Target, an alpha/beta hydrolase from Fulvivirga: MTIYGIPGLGADKRVFQYLSLDITPILWLPPKRKETLESYVKRLIAQIDQNKPFILLGVSFGGMVAIEMNKLITPEKTIIISSAATQYELPGIIKLVRKPIVQHVIKILLVKPPPFLANYLFGISTVKGKQLLKSIIRDTDINFLKWAIQQIICWKNVDIPKNLIRIHGDHDKLLRLQKDIKYHAIIKRGGHLTVVEQALEVEHHVRKYL

Starting design, a 73-residue minibinder: MSKEEKEEMMKEFEEWQKEQLRRFRGGDDDFFFLFGDDDDDDDDDGRRKALEILKLSFKIIKKFFLEMLKDDQ

Computed backbone of the complex, before any changes:
């Protein structure tokens, strides 16, 4: 069974590198000018062989993309890590942001953050994790990031896929664990990049659903 | 966090601010485009607005960072 990995915002296949799973990464395409998330997702699914059974494995923004893919294609399972299935699971402050200065602050913190703050927000504490996050931030496509932030802010999805599996850290500072959501696995002390820092525990839970 | 770790993190934050201002003054194109959609950022008014937004953003980020250091203990 093929596992398609969809990385997080500004990230790439390197977020999966500490998993021993055979993951086929979905590569981010440059968004077209003012492209909708729906149109973008249609272009991404060209990378998926729908003639064979497959699993979607999404991290952060990649999980939201996997949720949107379920509207167009039928995976055997959709596994999201440190992510959200509906607009109601996003932080309330993002939904209420009407001031451009708050959006600019968010963009600065995602593109050019102070290193300590980045490690704190993403839950990174190990030397290898710090080096990986630094490289991901360095390699981030700014145009993609600006486009993706707007898609997150404007995200209106309310549909939850039938075979959704949720894996989430209880110390995620970007997408806090919510009491009213049933998670299939909660990673103790796991932050937003628990797929990196607690890769073995995350993989253990992913394998239960393969 | 120890007092020494907090002081080191404040030093990191100050160096980070200096580096962002250096990039802004040096004309780092990626940095300028953070504040604009489309082509509005190419003129002198665009640069002035971007600098004002950048300075205000640093004030907000510093305040958030200081509060985070208090709460982390």
């Amino acid at each position: 069974m093929t596992i398609y990995g969809i990385p997080g915002l500004g990230a790439d296949k390197r977020v999966f590198q500490y998993l021993s799973l055979d993951i086929t990464p979905i590569l981010w395409l440059p968004p077209k000018r003012k492209e909708t998330l729906e149109s973008y997702v249609k272009r991404l699914i060209a990378q998926i062989d729908q003639n064979k059974p497959f699993i979607l494995l999404g991290v952060s923004f990649g999980g939201m993309v996997a949720i949107e893919m379920n509207k167009l294609i039928t995976p055997e399972k959709t596994i999201i890590i440190s992510s959200a299935a509906t607009q109601y699971e996003l932080p309330g402050i993002i939904k209420l942001v009407r001031k451009p200065i708050v959006q600019h602050v968010i963009k600065i913190l995602l593109v050019k953050p102070p290193p300590f703050l980045a490690n704190y927000l993403f839950g990174i504490s190990t030397v290898k994790g710090k080096q990986l996050l630094k490289s991901i931030i360095r390699d981030t496509d700014i145009n993609f990031l600006k486009w993706a932030i707007q898609q997150i802010i404007c995200w209106k999805n309310v549909d939850i896929p039938k075979n959704l599996i949720r894996i989430h850290g209880d110390h995620d500072k970007l997408l806090r664990l919510q009491k009213d959501i049933k998670y299939h696995a909660i990673i103790k002390r796991g932050g937003h990049l628990t797929v990196v820092e607690q890769a073995l525990e995350v993989e253990h839970h992913v394998r239960k659903y393969l | 966090m120890s007092k020494e770790e907090k002081e080191e993190m404040m030093k990191e934050f100050e160096e980070w601010q200096k580096e962002q201002l250096r990039r802004f003054r040096g004309g780092d194109d990626d940095f300028f485009f953070l504040f604009g959609d489309d082509d509005d950022d190419d003129d002198d008014d665009g640069r002035r607005k971007a600098l004002e937004i950048l300075k205000l953003s640093f004030k907000i980020i510093k305040k958030f960072f200081l509060e985070m250091l208090k709460d982390d203990q």

The site was a largely helical, hydrophobic surface running from target I101 to Y120, with a loop at V111 to P114. Binder helix 1 initially lay against that loop and target F116, helix 2 reached target H104, I108, V111 and I142, and helix 3 laid nonpolar side chains along the length of the site. All structures and binding effects described here were computed rather than measured. Each trial altered the incumbent, the best design up to that point.

In trial 1, with F13L/L34I, predicted binding held steady. Binder F13 had rested on target P114, which leucine only grazed, while I34 kept target V111 and added K107 and I108. Other contacts lapsed, so gains and losses may have cancelled. The starting design remained the incumbent.

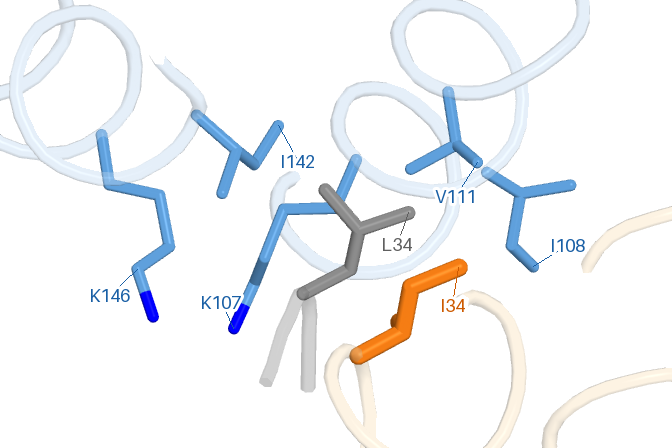
L34I with target K107, I108, V111, I142 and K146; in close-ups the old side chain is gray, the new one orange and target residues blue. These views use one predicted model apiece and draw its polar contacts as dashes; the text goes by what most predictions agree on, which may be fewer bonds.

Trial 2 tested D38N, and the computed verdict was neutral. A salt bridge from this binder loop to target R33 disappeared, suggesting that the ion pair had contributed little. The substitution was not kept.

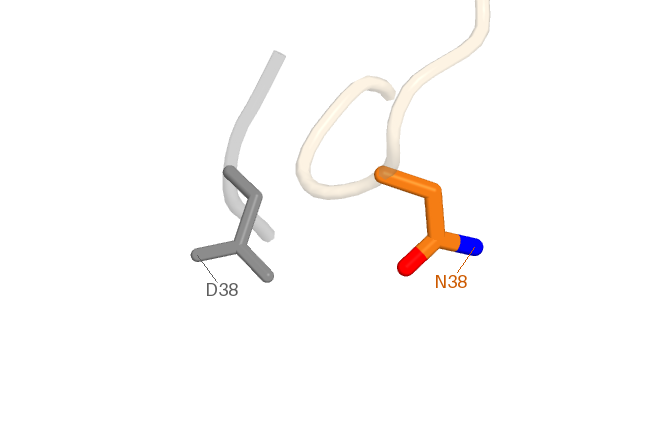
D38N, with the old binder laid onto the new pose and no target residue near enough to draw.

The M1H substitution in trial 3 was neutral with respect to predicted affinity. Neither side chain at the binder's N terminus held a lasting contact with the target, and the incumbent stood.

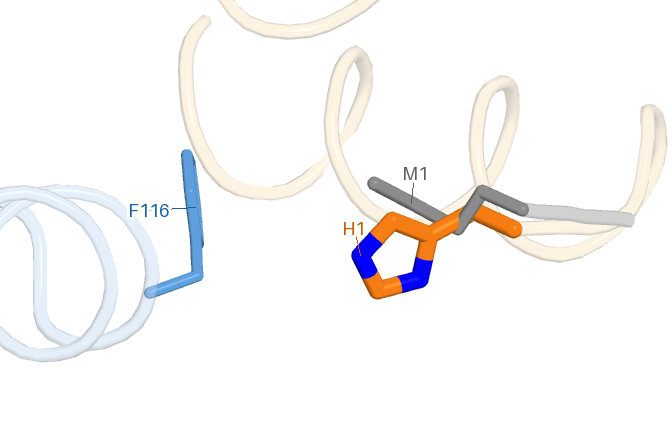
M1H with target F116.

For L56E, in trial 4, modelled binding was higher. Like leucine, the glutamate in helix 3 leaned on target I101, presumably through its methylene groups. Elsewhere, binder D28 gained a salt bridge to target K112 as binder W16 released that lysine, and helix 2 added packing on target K107 and I108. The benefit may therefore have been indirect. L56E was carried forward.

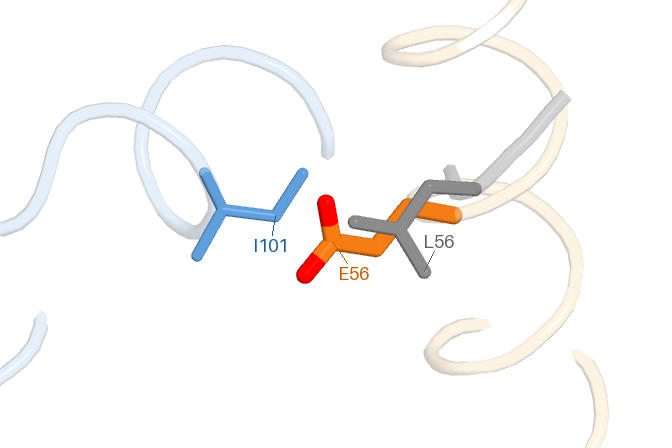
L56E with target I101.

Trial 5 tested F13I/I53W, and the predicted verdict was a large loss. Binder F13 had touched target P114, and binder I53 target H104, but the variant could not be placed reliably on the target. Tryptophan may have been too bulky, although neither substitution was tried alone. Both were dropped.

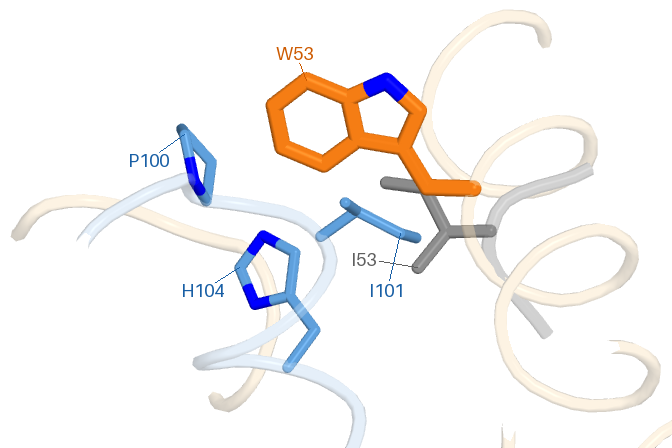
I53W with target P100, I101 and H104.

The F31L/I61A substitutions in trial 6 enhanced predicted affinity. In helix 2, position 31 gave up target I108 and K112; in helix 3, position 61 gave up target V105 and L109 but kept I108. The binder shifted, bringing its M1 and M9 onto target Y120 and its W16 onto target V111. Binder R23 left the like-charged target K112, though the salt bridge from binder D28 also broke. Smaller side chains may have allowed better seating, but neither can be credited alone. This variant became the incumbent.

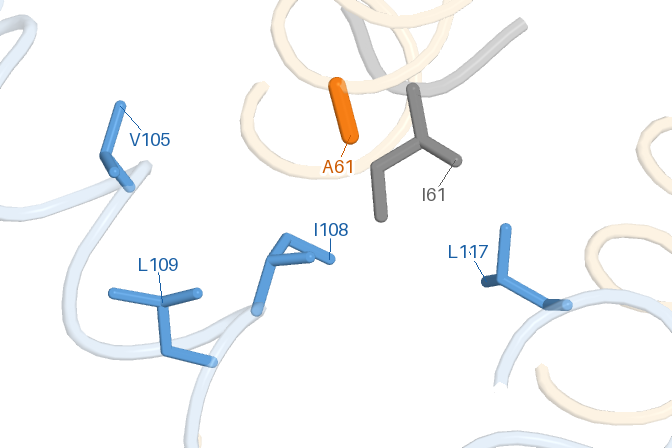
I61A with target V105, I108, L109 and L117.

For F33I, in trial 7, predicted binding was lower. The phenylalanine in binder helix 2 had no stable partner, whereas isoleucine made a backbone hydrogen bond to target K146, and binder W16 regained target I108 and K112. These additions did not explain the decline, and F33 was retained.

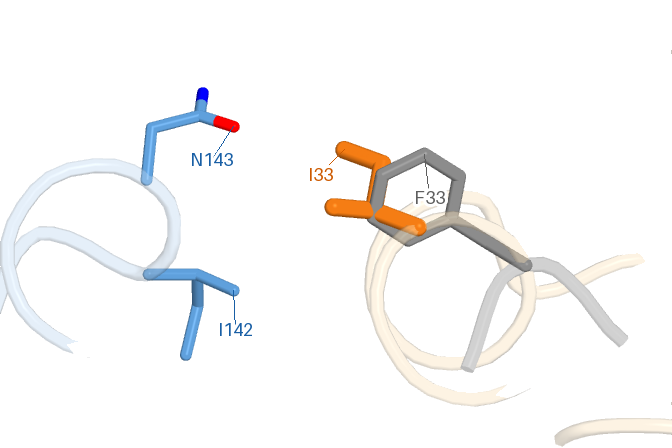
F33I with target I142 and N143.

Trial 8 tested S57V, and the computed verdict was a large loss. The serine in helix 3 had hydrogen-bonded to target H104 and touched I108. Valine, branched and lacking a hydroxyl, met target I101, H104 and V105 in a shifted pose, and binder L34 lost its backbone hydrogen bond to target K107. Nonpolar contact apparently could not replace a small polar anchor, so serine stayed.

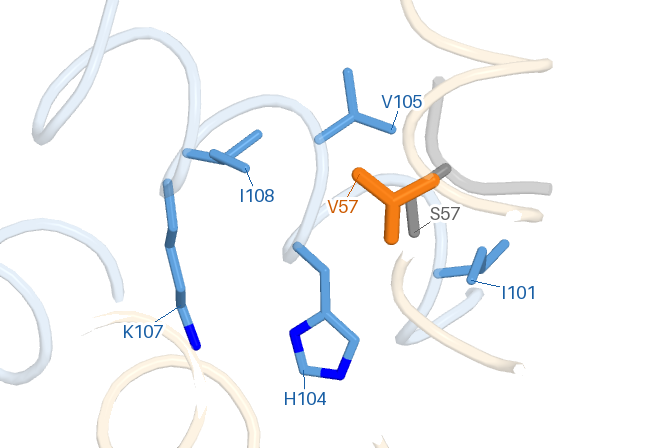
S57V with target I101, H104, V105, K107 and I108.

The A61Y substitution in trial 9 sharply reduced predicted affinity and was discarded. Alanine had touched only target I108, while tyrosine also reached V105, L109 and L117. Together with trial 6, this suggested that bulk here hinders the seating of helix 3, even when it touches more of the target.

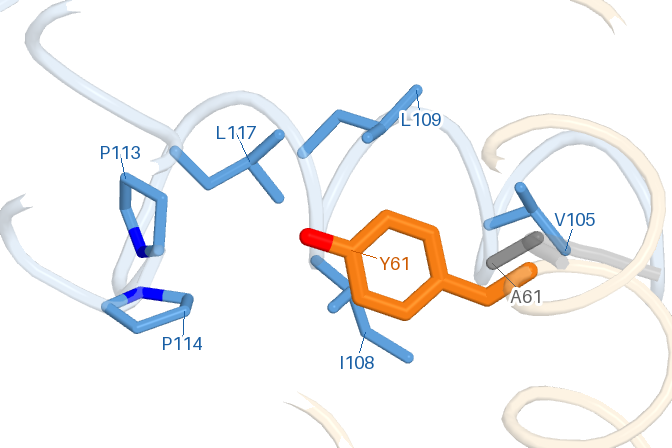
A61Y with target V105, I108, L109, P113, P114 and L117.

For D72M, in trial 10, modelled binding was much lower. In the binder's C-terminal loop, aspartate had both lain against target Y120 and hydrogen-bonded to it. Methionine preserved only the packing, and binder L69 came away from the same tyrosine. The polar interaction probably helped secure this end of the binder, and D72 was kept.

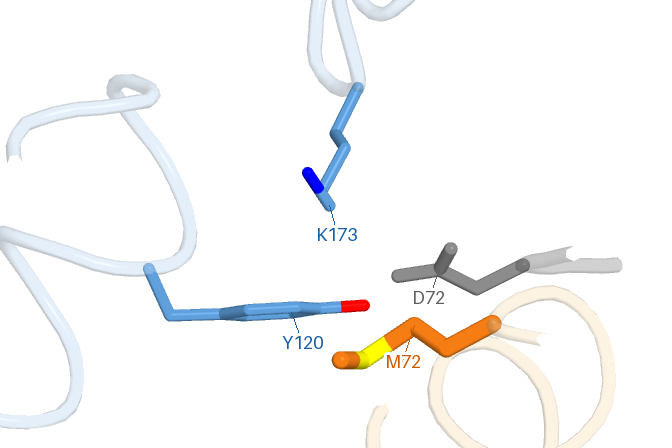
D72M with target Y120 and K173.

Trial 11 tested K62Y, and the predicted verdict was a large loss. Neither residue at this helix 3 position held a target contact, yet the pose moved: binder W16 traded target V111 and L117 for I108 and K112, and binder L34 lost its hydrogen bond to target K107. The effect was presumably indirect, and lysine stayed.

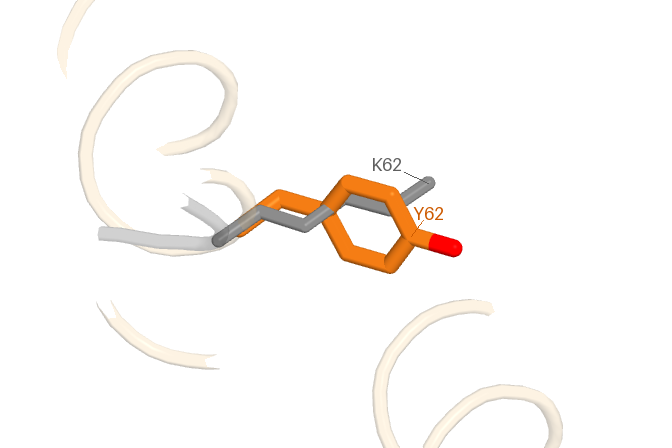
K62Y, with no target residue near enough to draw.

The F58Y substitution in trial 12 greatly reduced computed affinity and was rejected. Both rings reached from helix 3 to target I108, so the contacts offered no clear explanation. One possibility is the cost of placing a hydroxyl in nonpolar surroundings.

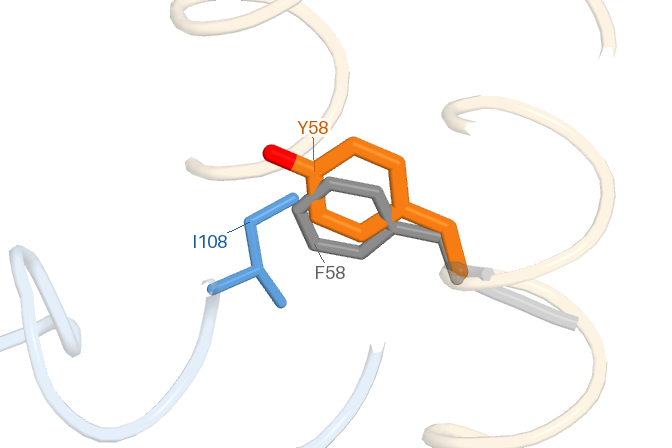
F58Y with target I108.

For D72N, in trial 13, predicted binding was lower. Asparagine resembles aspartate in shape but is uncharged, and it kept neither the hydrogen bond nor the packing with target Y120. Taken with D72M, this pointed to the carboxylate as the useful feature. The incumbent was unchanged.

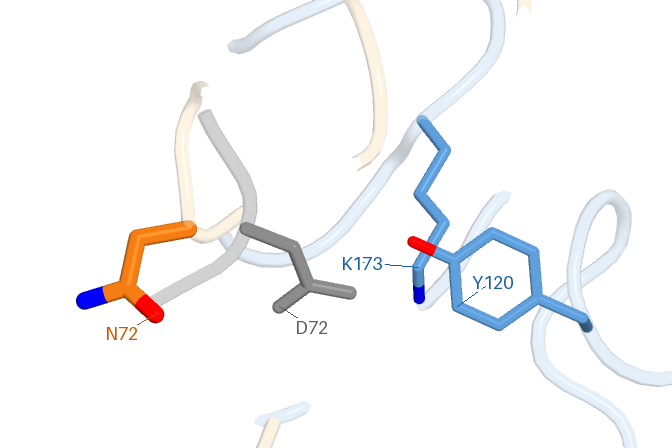
D72N with target Y120 and K173.

Trial 14 tested S57V/M68F, and the computed verdict was a large loss. Valine again forfeited the hydrogen bond to target H104, and the pose shifted. Late in helix 3, phenylalanine retained methionine's contacts with target Y120 and L121 but not K173. Because S57V alone had been very costly, the effect of M68F remained unresolved. Neither was kept.

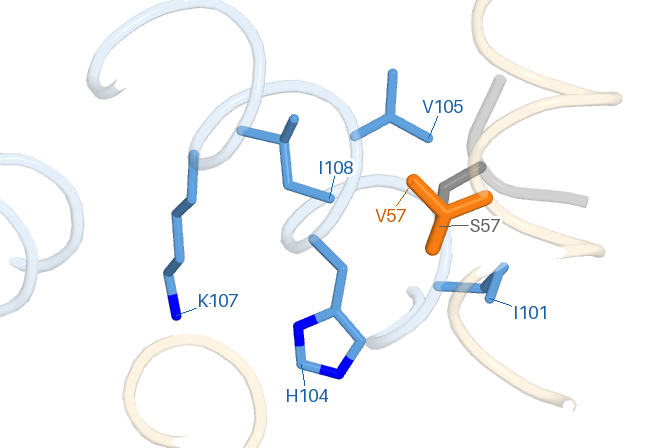
S57V with target I101, H104, V105, K107 and I108.

The F58Y/F64Y substitutions in trial 15 strongly reduced predicted affinity and were dropped. Binder position 58 still met target I108, while position 64 kept target I93 and I101 but lost V105. A hydroxyl may suit that aliphatic patch poorly, although F58Y alone could account for the result.

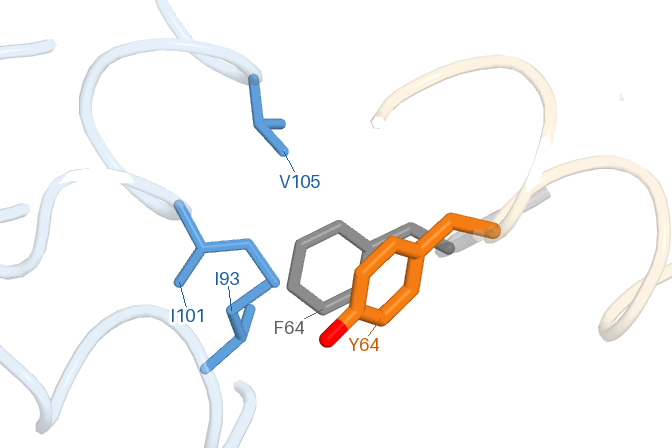
F64Y with target I93, I101 and V105.

For I53Q, in trial 16, modelled binding was much lower. The isoleucine in helix 3 had rested on target K107, probably along its hydrocarbon stem. Glutamine only brushed target H104 and K107, and the hydrogen bond from binder L34 to K107 was lost. Nonpolar support for this lysine appeared to matter, and I53 stayed.

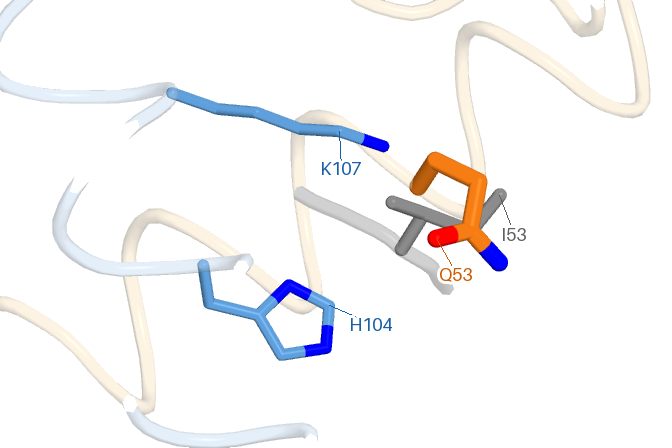
I53Q with target H104 and K107.

Trial 17 tested E56D/M68A, and the predicted verdict was a large loss. Binder E56 by now lay against target H104, which the shorter aspartate scarcely reached. Alanine surrendered methionine's contacts with target Y120, L121 and K173. Lost reach at either position could have been responsible, and the pair was discarded.

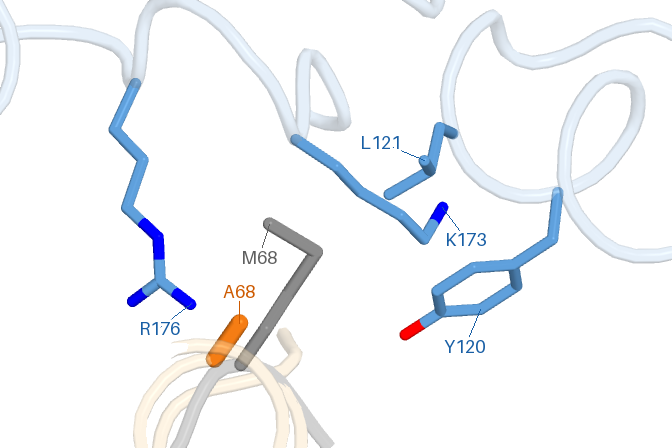
M68A with target Y120, L121, K173 and R176.

The E12N substitution in trial 18 enhanced predicted affinity and was carried forward. Both side chains in helix 1 lay against target F116, so the contacts did not explain the gain. A neutral amide may be easier than a carboxylate to accommodate beside an aromatic ring.

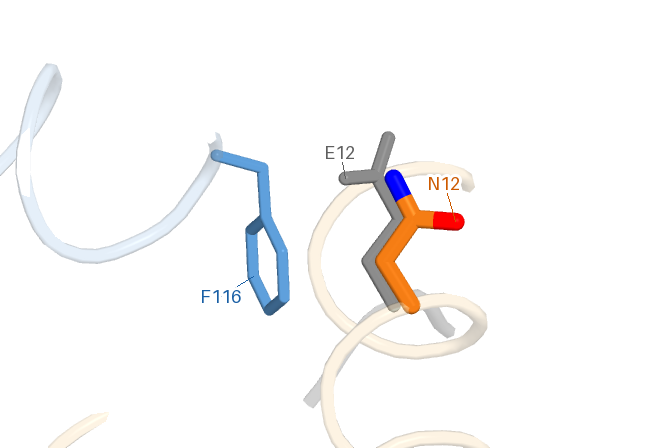
E12N with target F116.

The best design overall was E12N/F31L/L56E/I61A, with a confidently modelled interface and far better predicted binding than the start: MSKEEKEEMMKNFEEWQKEQLRRFRGGDDDLFFLFGDDDDDDDDDGRRKALEILKESFKIAKKFFLEMLKDDQ

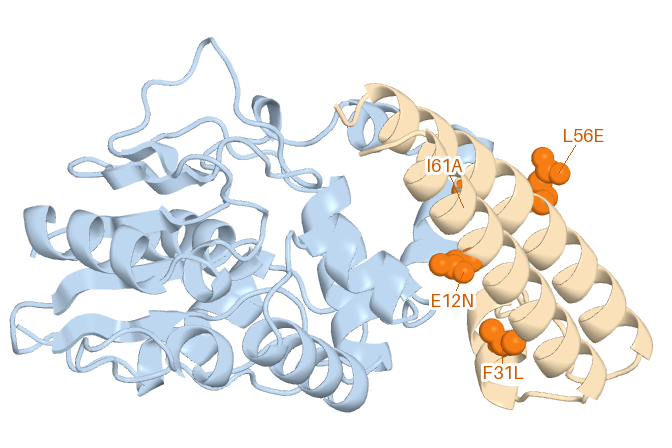
The final complex, with the target pale blue, the binder pale orange and the side chains of E12N/F31L/L56E/I61A as orange spheres.

The predictions favored a binder whose helix 3 covered the target with nonpolar side chains: I53 on target K107, F58 on target I108, I60 and F64 around target I101, and F65, M68 and L69 around target Y120. From the other helices, binder W16, L34 and F35 gathered around target V111, and binder M9 met target F116 and Y120. Polar anchors accompanied this packing, notably a small hydroxyl side chain at binder position 57 for target H104 and a carboxylate at 72 for target Y120. The final model also joined the binder L34 backbone to target K107, and binder D71 to target R176 through an untested salt bridge.

The predictions further favored glutamate at binder position 56, a neutral amide at 12, and alanine at 61 together with leucine at 31. They disfavored a large ring at 61, an added hydroxyl at 58, a polar amide at 53, and removal of the anchors at 57 and 72. They also favored leaving binder F33 and K62 in place, although neither held a target contact in the final model.